# Designing a minibinder against an RNase III domain-containing protein

The target is an RNase III domain-containing protein from Candidatus Marsarchaeota.

Target sequence: MNYNDLIRIVLDDKKYSIVGDALLNAAATLHSIDKGKPKSVRVKNTVLANALRQVGLSDIHRRSKHKLADIYEAIVGYAYLNNLITLEDLRSIFVRFESERLDSDAFIATLNFLIGKIKGEGKI

Starting binder: SDEEILEVVLAGWDQFYEDNGVTREVAKDARDDDDSDDEETKKINKALDKFMDKLAERLKKLVQ

Computed backbone of the complex, before any changes:
């Protein structure tokens, strides 16, 4: 399965982005708590869109930030539902980032982890 | 536990959307503009902050 096929799959079913949104917000909130700041931080569309653009998984220059953020969340939701990533994996990825408010670098790291998992599934 | 955490988060967000008469997309847009002068956006962001603090407390207990 190539990445364009993945994007088509995740856009056909809204549950992927809903699950991914929930998972990312859970991990980001726990990260904020772990860094000693009890306020939760909602993951912004702009941050996710920037991360997706930097990784270059699709023709992202022609898509709005809302669509890109939904794609990002849907990729995460798909990966979770297919046992490619867990909440613990997300927390482990986030732990090295010092700020209680995560920026695009943390979410780029998450995408790179997922790319490694997809390639490790014997695709190449 | 991942499944329990996800269930709590999903149910909490569904209740938030219903209580405040907003969609998921509207709530996400409001958070992107968290320093807005728009009264509707400011109202949504205040409700979001209260909800997110409550959610954080629940998640903290779940992972202990």
């Amino acid at each position: 399965m190539n990445y364009n096929d993945l994007i088509r799959i995740v856009l056909d079913d809204k549950k992927y982005s809903i699950v991914g949104d929930a998972l990312l917000n859970a991990a980001a909130t726990l990260h904020s708590i772990d860094k000693g700041k009890p306020k939760s931080v909602r993951v912004k569309n702009t941050v996710l869109a920037n991360a997706l653009r930097q990784v270059g998984l699709s023709d992202i220059h022609r898509r709005s930030k809302h669509k890109l953020a939904d794609i990002y969340e849907a990729i995460v939701g798909y990966a979770y539902l297919n046992n490619l990533i867990t909440l613990e994996d997300l927390r482990s990825i986030f732990v090295r980032f010092e700020s209680e408010r995560l920026d695009s670098d943390a979410f780029i790291a998450t995408l790179n982890f997922l790319i490694g998992k997809i390639k490790g599934e014997g695709k190449i | 536990s991942d499944e329990e955490i996800l269930e709590v988060v999903l149910a909490g967000w569904d209740q938030f959307y219903e209580d405040n008469g907003v969609t998921r997309e509207v709530a996400k847009d409001a958070r992107d503009d968290d320093d807005s002068d728009d009264e509707e956006t400011k109202k949504i962001n205040k409700a979001l902050d209260k909800f997110m603090d409550k959610l954080a407390e629940r998640l903290k207990k779940l992972v202990q």

All structures and binding effects here are model predictions, not experimental measurements.

## Near the target's Arg42 and Ile33

Trial 1. What does Trp13→Phe do in the binder's first helix?

Result: Predicted affinity increases, and this design becomes the baseline. Tryptophan lay against the target's Arg42, whereas phenylalanine rests on its Asn25. Binder Asp32 also gains hydrogen bonds to target Thr46, although some other contacts fade. The smaller ring may let the surfaces settle together better.

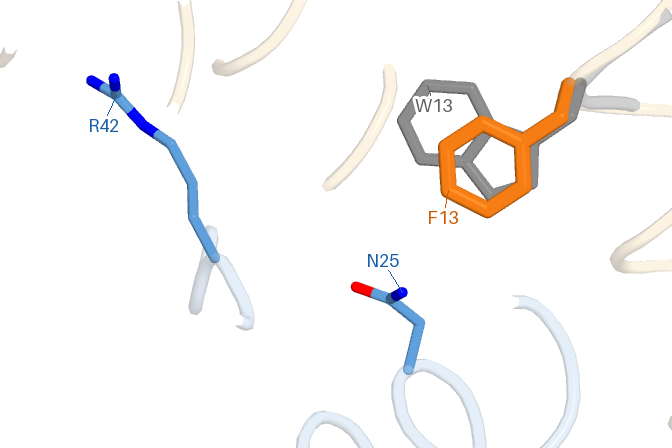
Trp13→Phe with target Asn25 and Arg42; the old side chain is gray, the new one orange and target residues blue. Throughout, dashed lines are the polar contacts of just the one model drawn; the text follows the consensus of the predictions, so the two can differ.

Trial 2. How does Lys60→Leu in helix 3 fare?

Result: Predicted affinity holds steady, so the baseline stays. Both side chains lean on the target's Ile33, suggesting that lysine's hydrocarbon stem already supplies what leucine offers.

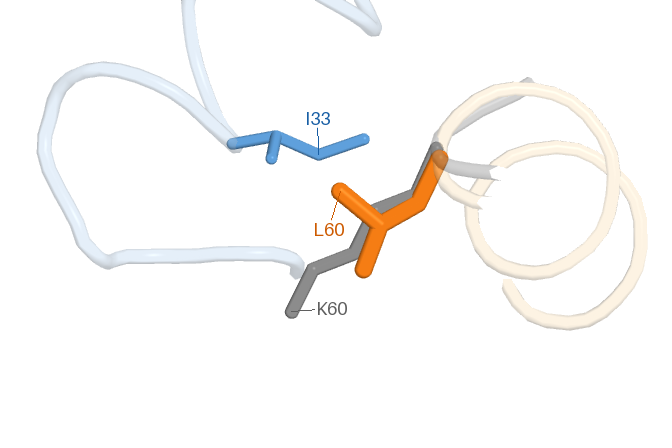
Lys60→Leu beside target Ile33.

Trial 3. What follows from Arg31→Ala in helix 2?

Result: There is no appreciable change in predicted affinity, and Arg31 is kept. Alanine still touches the target's Arg42 but loses the salt bridge to Asp21 and the hydrogen bond to Val43's backbone. Those links appear dispensable.

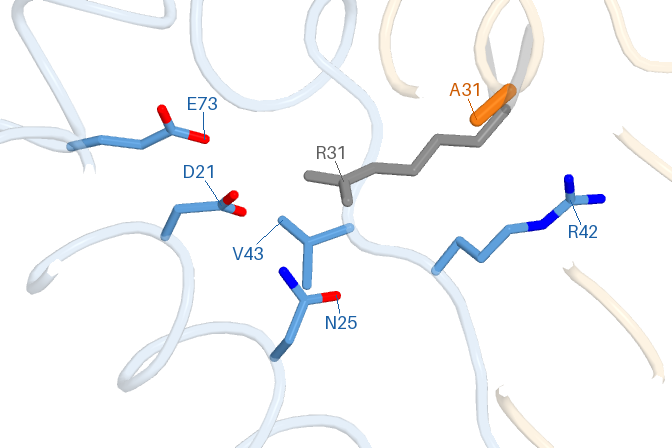
Arg31→Ala with target Asp21, Arg42 and Val43.

Trial 4. What is the effect of Asn45→Phe in the binder's third helix?

Result: This mutation is predicted to diminish binding and is dropped. Asparagine hydrogen-bonds to the target's Arg42, while phenylalanine can only lie against it. Binder Asp32 also trades a hydrogen bond with target Thr46 for one with target Asn45. A small polar group probably suits this spot better than a bulky ring.

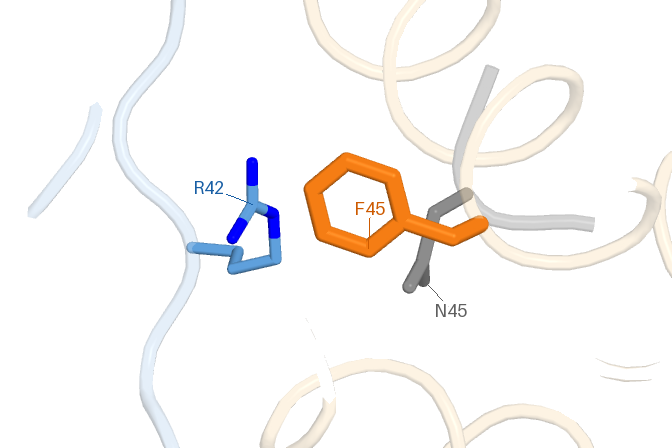
Binder Asn45→Phe beside target Arg42.

Trial 5. What happens with Lys28→Glu in helix 2?

Result: Predicted affinity decreases, so lysine stays. It forms salt bridges with the target's Asp70 and Glu73, whereas glutamate brings negative charge close to both and to Asp21. Binder Arg24 loses its bridge to Glu73 as well. Repulsion from this acidic patch is the likely cause.

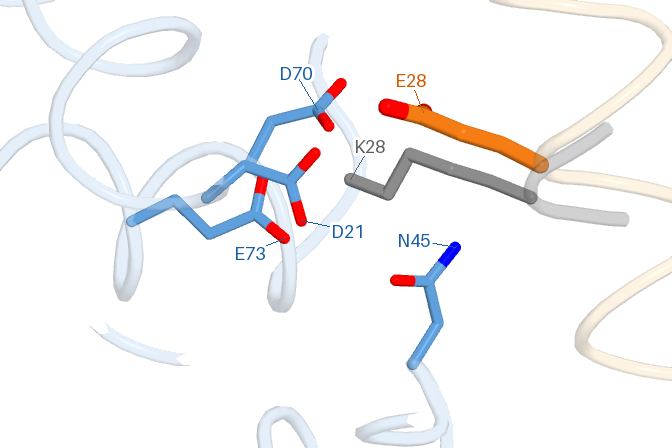
Lys28→Glu with target Asp21, Asp70 and Glu73.

## Around the target's Leu23, Leu30 and Ile33

Trial 6. How does Val63→Ala, at the end of helix 3, compare?

Result: The baseline stands, with predicted affinity about the same. Valine sits against the target's Leu30, while alanine only grazes Leu30 and Arg91. This terminal contact seems to contribute little.

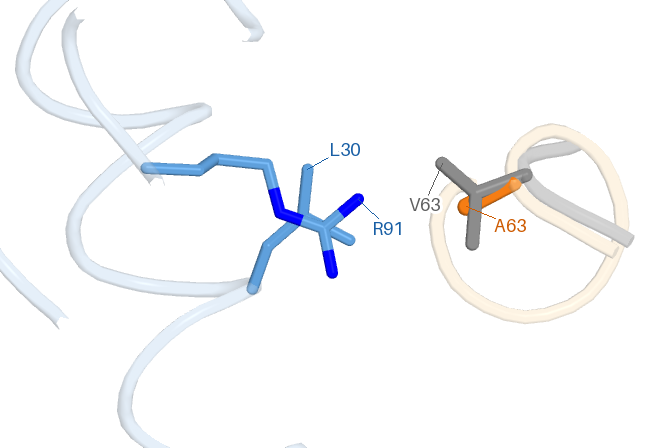
Val63→Ala with target Leu30 and Arg91.

Trial 7. What do Leu6→Ala and Tyr17→Phe do together in helix 1?

Result: Predicted affinity decreases sharply, and both are discarded. The variant cannot be placed reliably on the target. In the baseline, Leu6 nestles among the target's Ala22, Leu23 and Tyr80, and Tyr17 just brushes its Asp21. Lost hydrophobic packing is a plausible cause, but neither mutation is tested alone.

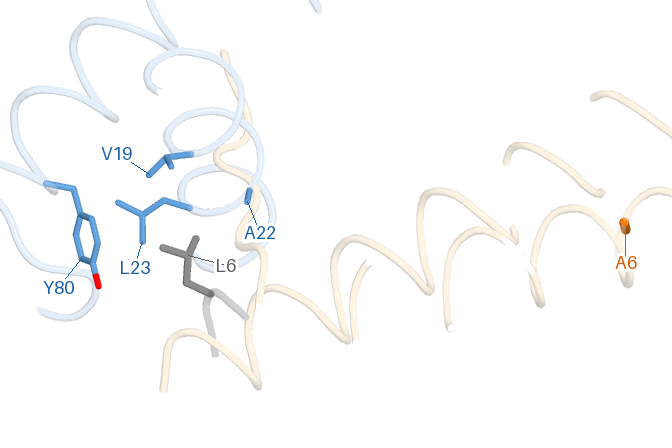
Leu6→Ala, overlaid on the baseline's pose, with target Ala22, Leu23 and Tyr80.

Trial 8. What about Val63→Glu?

Result: Predicted affinity is essentially unchanged, and valine remains. Glutamate keeps the contact with target Leu30 and pairs with Arg91, but also approaches the target's acidic Asp34 and Glu88. These effects may cancel, or the position may simply matter little.

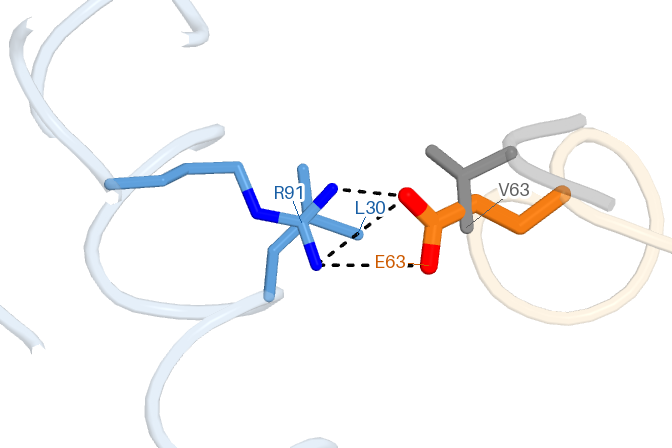
Val63→Glu with target Leu30 and Arg91.

Trial 9. How does Lys60→Ile perform?

Result: It is predicted to leave binding much as it was and is not adopted. Isoleucine meets the target's Ile33 just as lysine does, and branching brings no evident advantage.

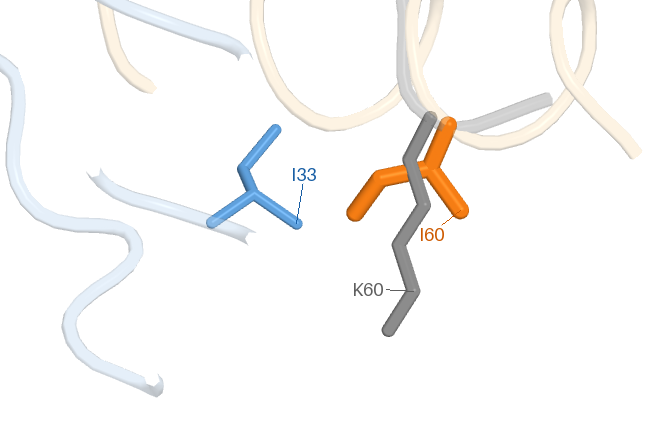
Lys60→Ile beside target Ile33.

## The binder's second helix and the loop after it

Trial 10. What comes of Asp34→Trp in the binder's loop?

Result: Predicted affinity stays level, leaving the baseline in place. Aspartate forms salt bridges with the target's Arg42 and Lys44, which tryptophan scarcely reaches. Such bridges may be worth little when water competes for the charges.

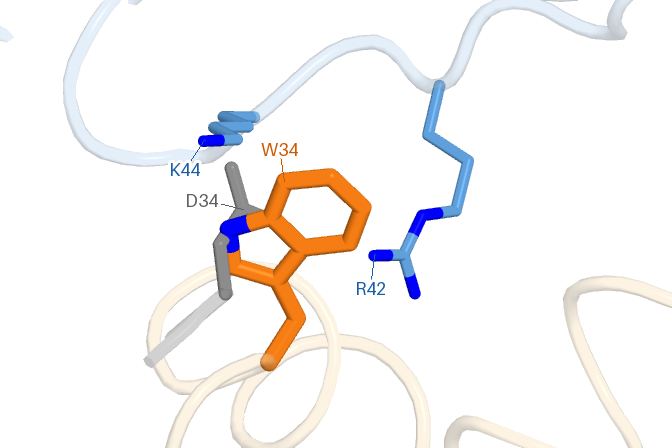
Asp34→Trp with target Arg42 and Lys44.

Trial 11. What does Arg31→Lys do?

Result: The mutation is neutral for predicted affinity, so arginine stays. Lysine keeps the contacts with target Arg42 and Val43 and adds a backbone hydrogen bond to Arg42, but gives up the Asp21 salt bridge. As with alanine, that bridge looks optional.

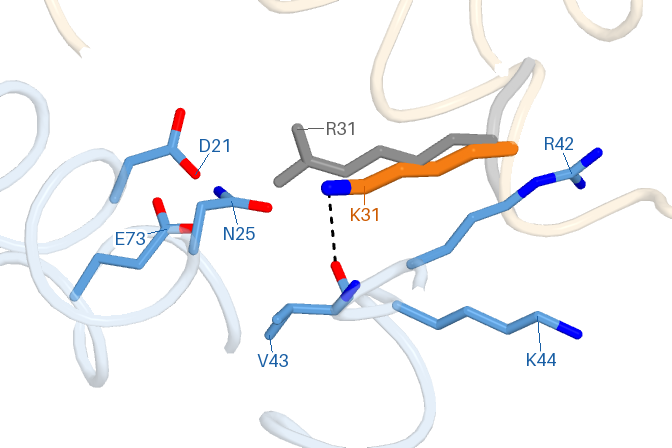
Arg31→Lys with target Asp21, Arg42 and Val43.

Trial 12. How does Arg24→Leu in helix 2 fare alongside Lys60→Ile?

Result: The pair is predicted to diminish binding and is set aside. Arg24 bridges to the target's Asp21 and Glu73, hydrogen-bonds to Ser17's backbone and rests on Ile18. Leucine retains only a faint touch on Ile18. Lys60→Ile preserves its contact with target Ile33 and was neutral alone, so losing Arg24 is the probable cause.

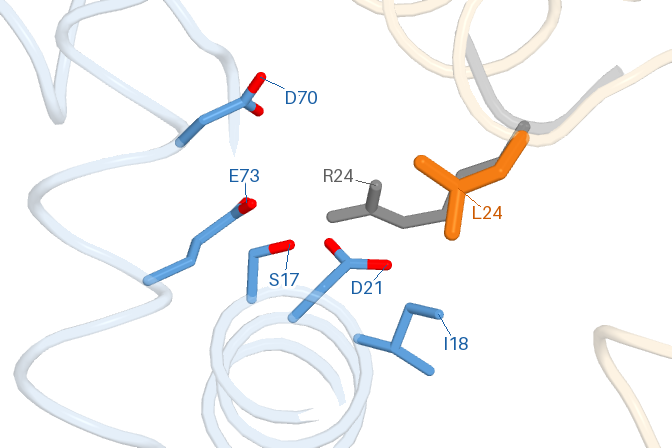
Arg24→Leu with target Ser17, Ile18, Asp21 and Glu73.

Trial 13. What is the effect of Asp29→Tyr in helix 2?

Result: Little changes in predicted affinity, and Asp29 is retained. Tyrosine still lies against the target's His66 but lacks aspartate's hydrogen bond to it, which suggests that bond is not essential.

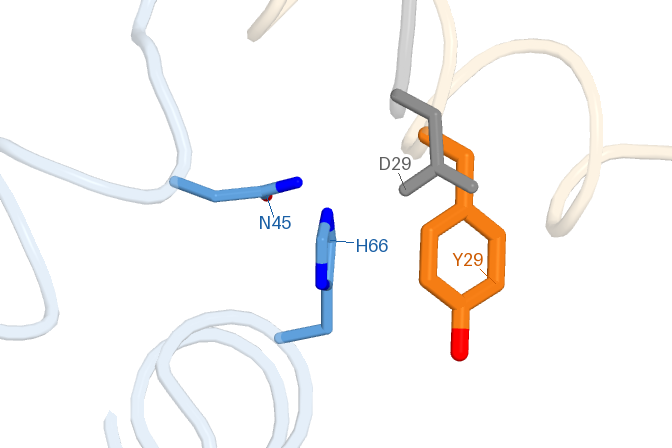
Asp29→Tyr with target Asn45 and His66.

## The binder's outer helices and loop

Trial 14. What happens when Ile5→Glu in helix 1 is combined with Asp49→Gln in helix 3?

Result: A large decrease in affinity is predicted, and neither mutation is kept. No trustworthy bound arrangement emerges. In the baseline, Ile5 contacts the target's Leu87 and Asp49 pairs with its Arg42. Putting charge against a hydrophobic residue and removing a salt bridge could each do harm, and this trial cannot separate them.

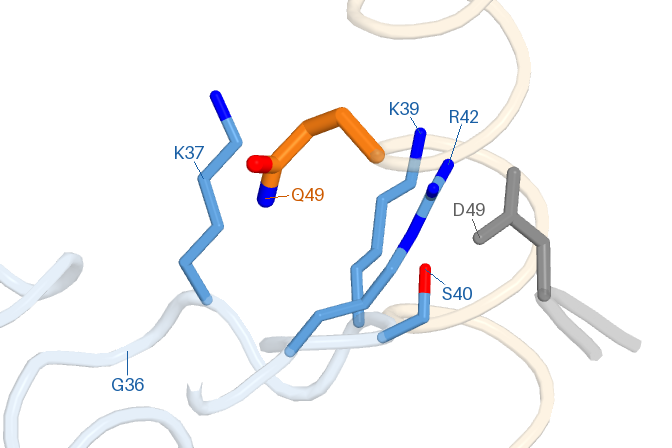
Asp49→Gln, overlaid on the baseline's pose, with target Lys39, Ser40 and Arg42.

Trial 15. What do Val9→Thr in helix 1 and Met52→Phe in helix 3 do together?

Result: They are predicted to boost binding, and both enter the new baseline. Threonine keeps valine's contact with target Ala22 and adds Ala26. Methionine leaned only on target Ser40, while phenylalanine spans Asn25, Ser40 and Arg42. Binder Phe13 now reaches target Ala22 too. Fuller packing may explain the gain, though neither mutation can be credited individually.

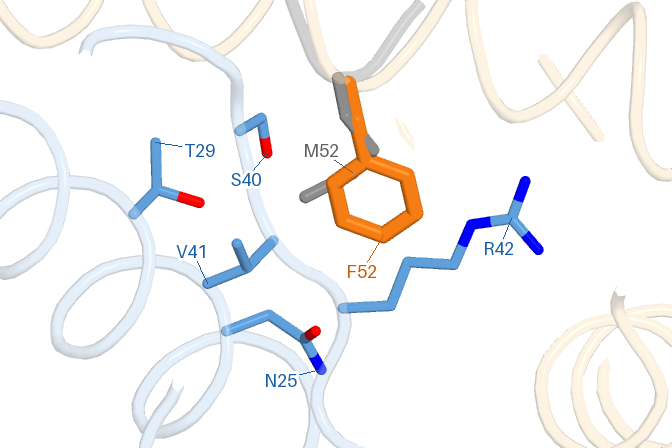
Met52→Phe with target Asn25, Ser40 and Arg42.

Trial 16. How does Lys60→Arg fare on this baseline?

Result: Predicted affinity does not move appreciably, so lysine remains. Arginine also rests on the target's Ile33, consistent with a site that accepts any of several sizeable side chains.

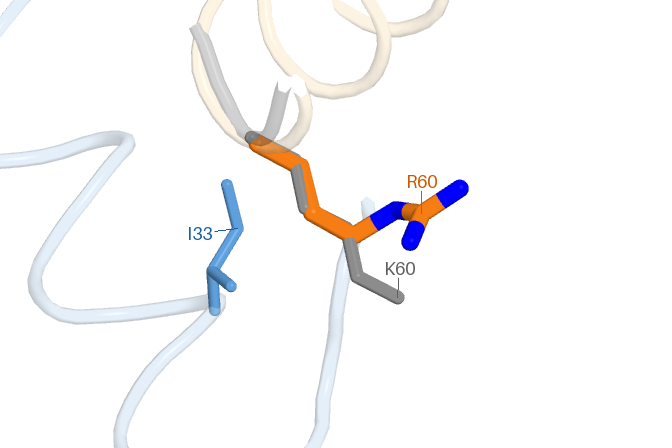
Lys60→Arg beside target Ile33.

Trial 17. What follows from Leu55→Phe in helix 3 together with Lys60→Arg?

Result: The baseline holds, as predicted affinity is similar. Leu55 hardly meets the target's Thr29, whereas phenylalanine contacts both Ala26 and Thr29, and Arg60 stays on Ile33. Binder Thr9 loses its contact with Ala26, so the ring may redistribute packing more than add to it.

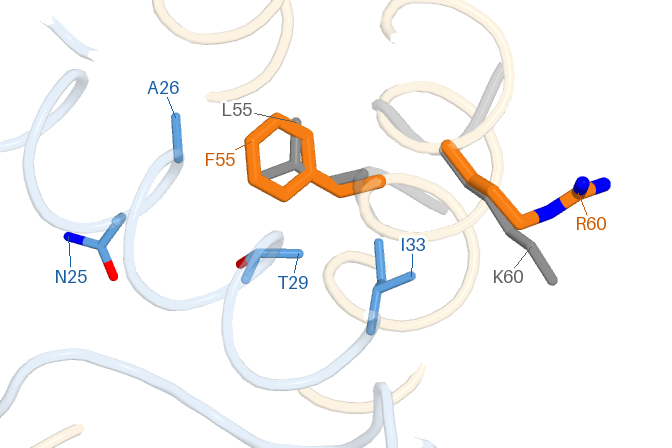
Leu55→Phe and Lys60→Arg with target Ala26, Thr29 and Ile33.

Trial 18. What does Asp34→Asn do in the binder's loop?

Result: Predicted affinity increases, and the mutation is carried forward. Asparagine gives up the salt bridge to target Lys44 and makes no lasting contact of its own. Elsewhere, binder Phe13 gains contact with target Asp21, and several hydrogen bonds rearrange. The contacts do not explain the gain, especially since tryptophan also removed this charge without benefit.

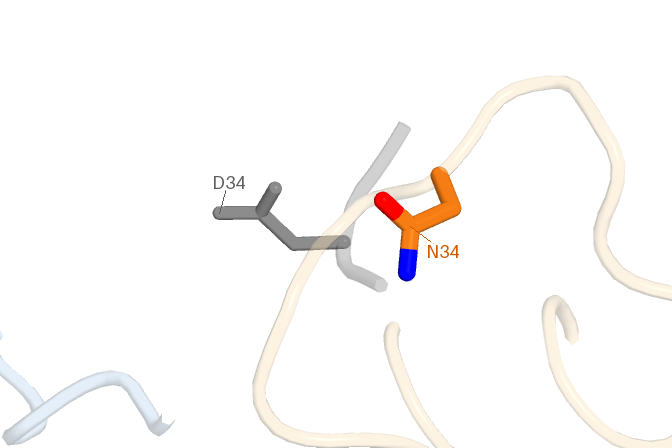
Asp34→Asn, with the old binder overlaid on the new pose and no target residue near enough to draw.

## What the target wants from a binder

The best design carries Val9→Thr, Trp13→Phe, Asp34→Asn and Met52→Phe. Its interface is modelled with confidence, and its predicted affinity is far higher than that of the starting binder.

Final binder: SDEEILEVTLAGFDQFYEDNGVTREVAKDARDDNDSDDEETKKINKALDKFFDKLAERLKKLVQ

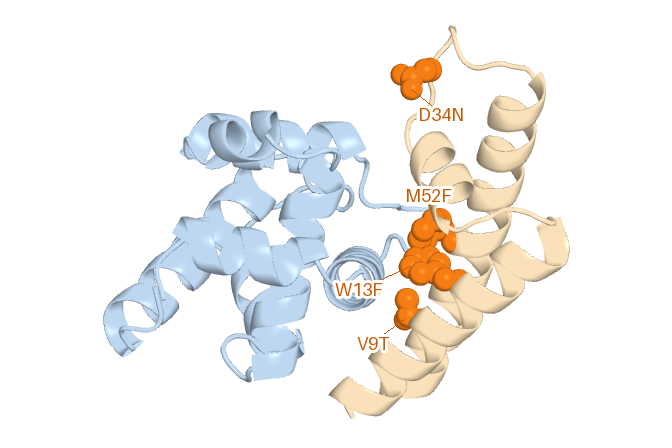
The final complex, with the target pale blue, the binder pale orange and the mutated side chains as orange spheres.

The predictions favor positive side chains at binder positions 24 and 28, facing the target's acidic Asp21, Asp70 and Glu73. They also favor close packing over the target's Ala22, Asn25 and Ala26 and the loop from Ser40 to Arg42. This comes from Phe13 and from Thr9 and Phe52, which were tested only together.

Binder Ile5 and Leu6 cover the target's hydrophobic Leu23, Tyr80 and Leu87, while binder Asp49 pairs with target Arg42. These seem worth preserving, although the evidence comes from double mutations. Asparagine is favored at binder position 45, near Arg42, and at 34 for reasons that remain unclear. Positions 29, 31, 55, 60 and 63 tolerate the substitutions tried without a predicted gain.

The predictions argue against an acid at binder position 28, leucine in place of Arg24 and a bulky ring at 45. More tentatively, they argue against shrinking or charging the hydrophobic face of helix 1.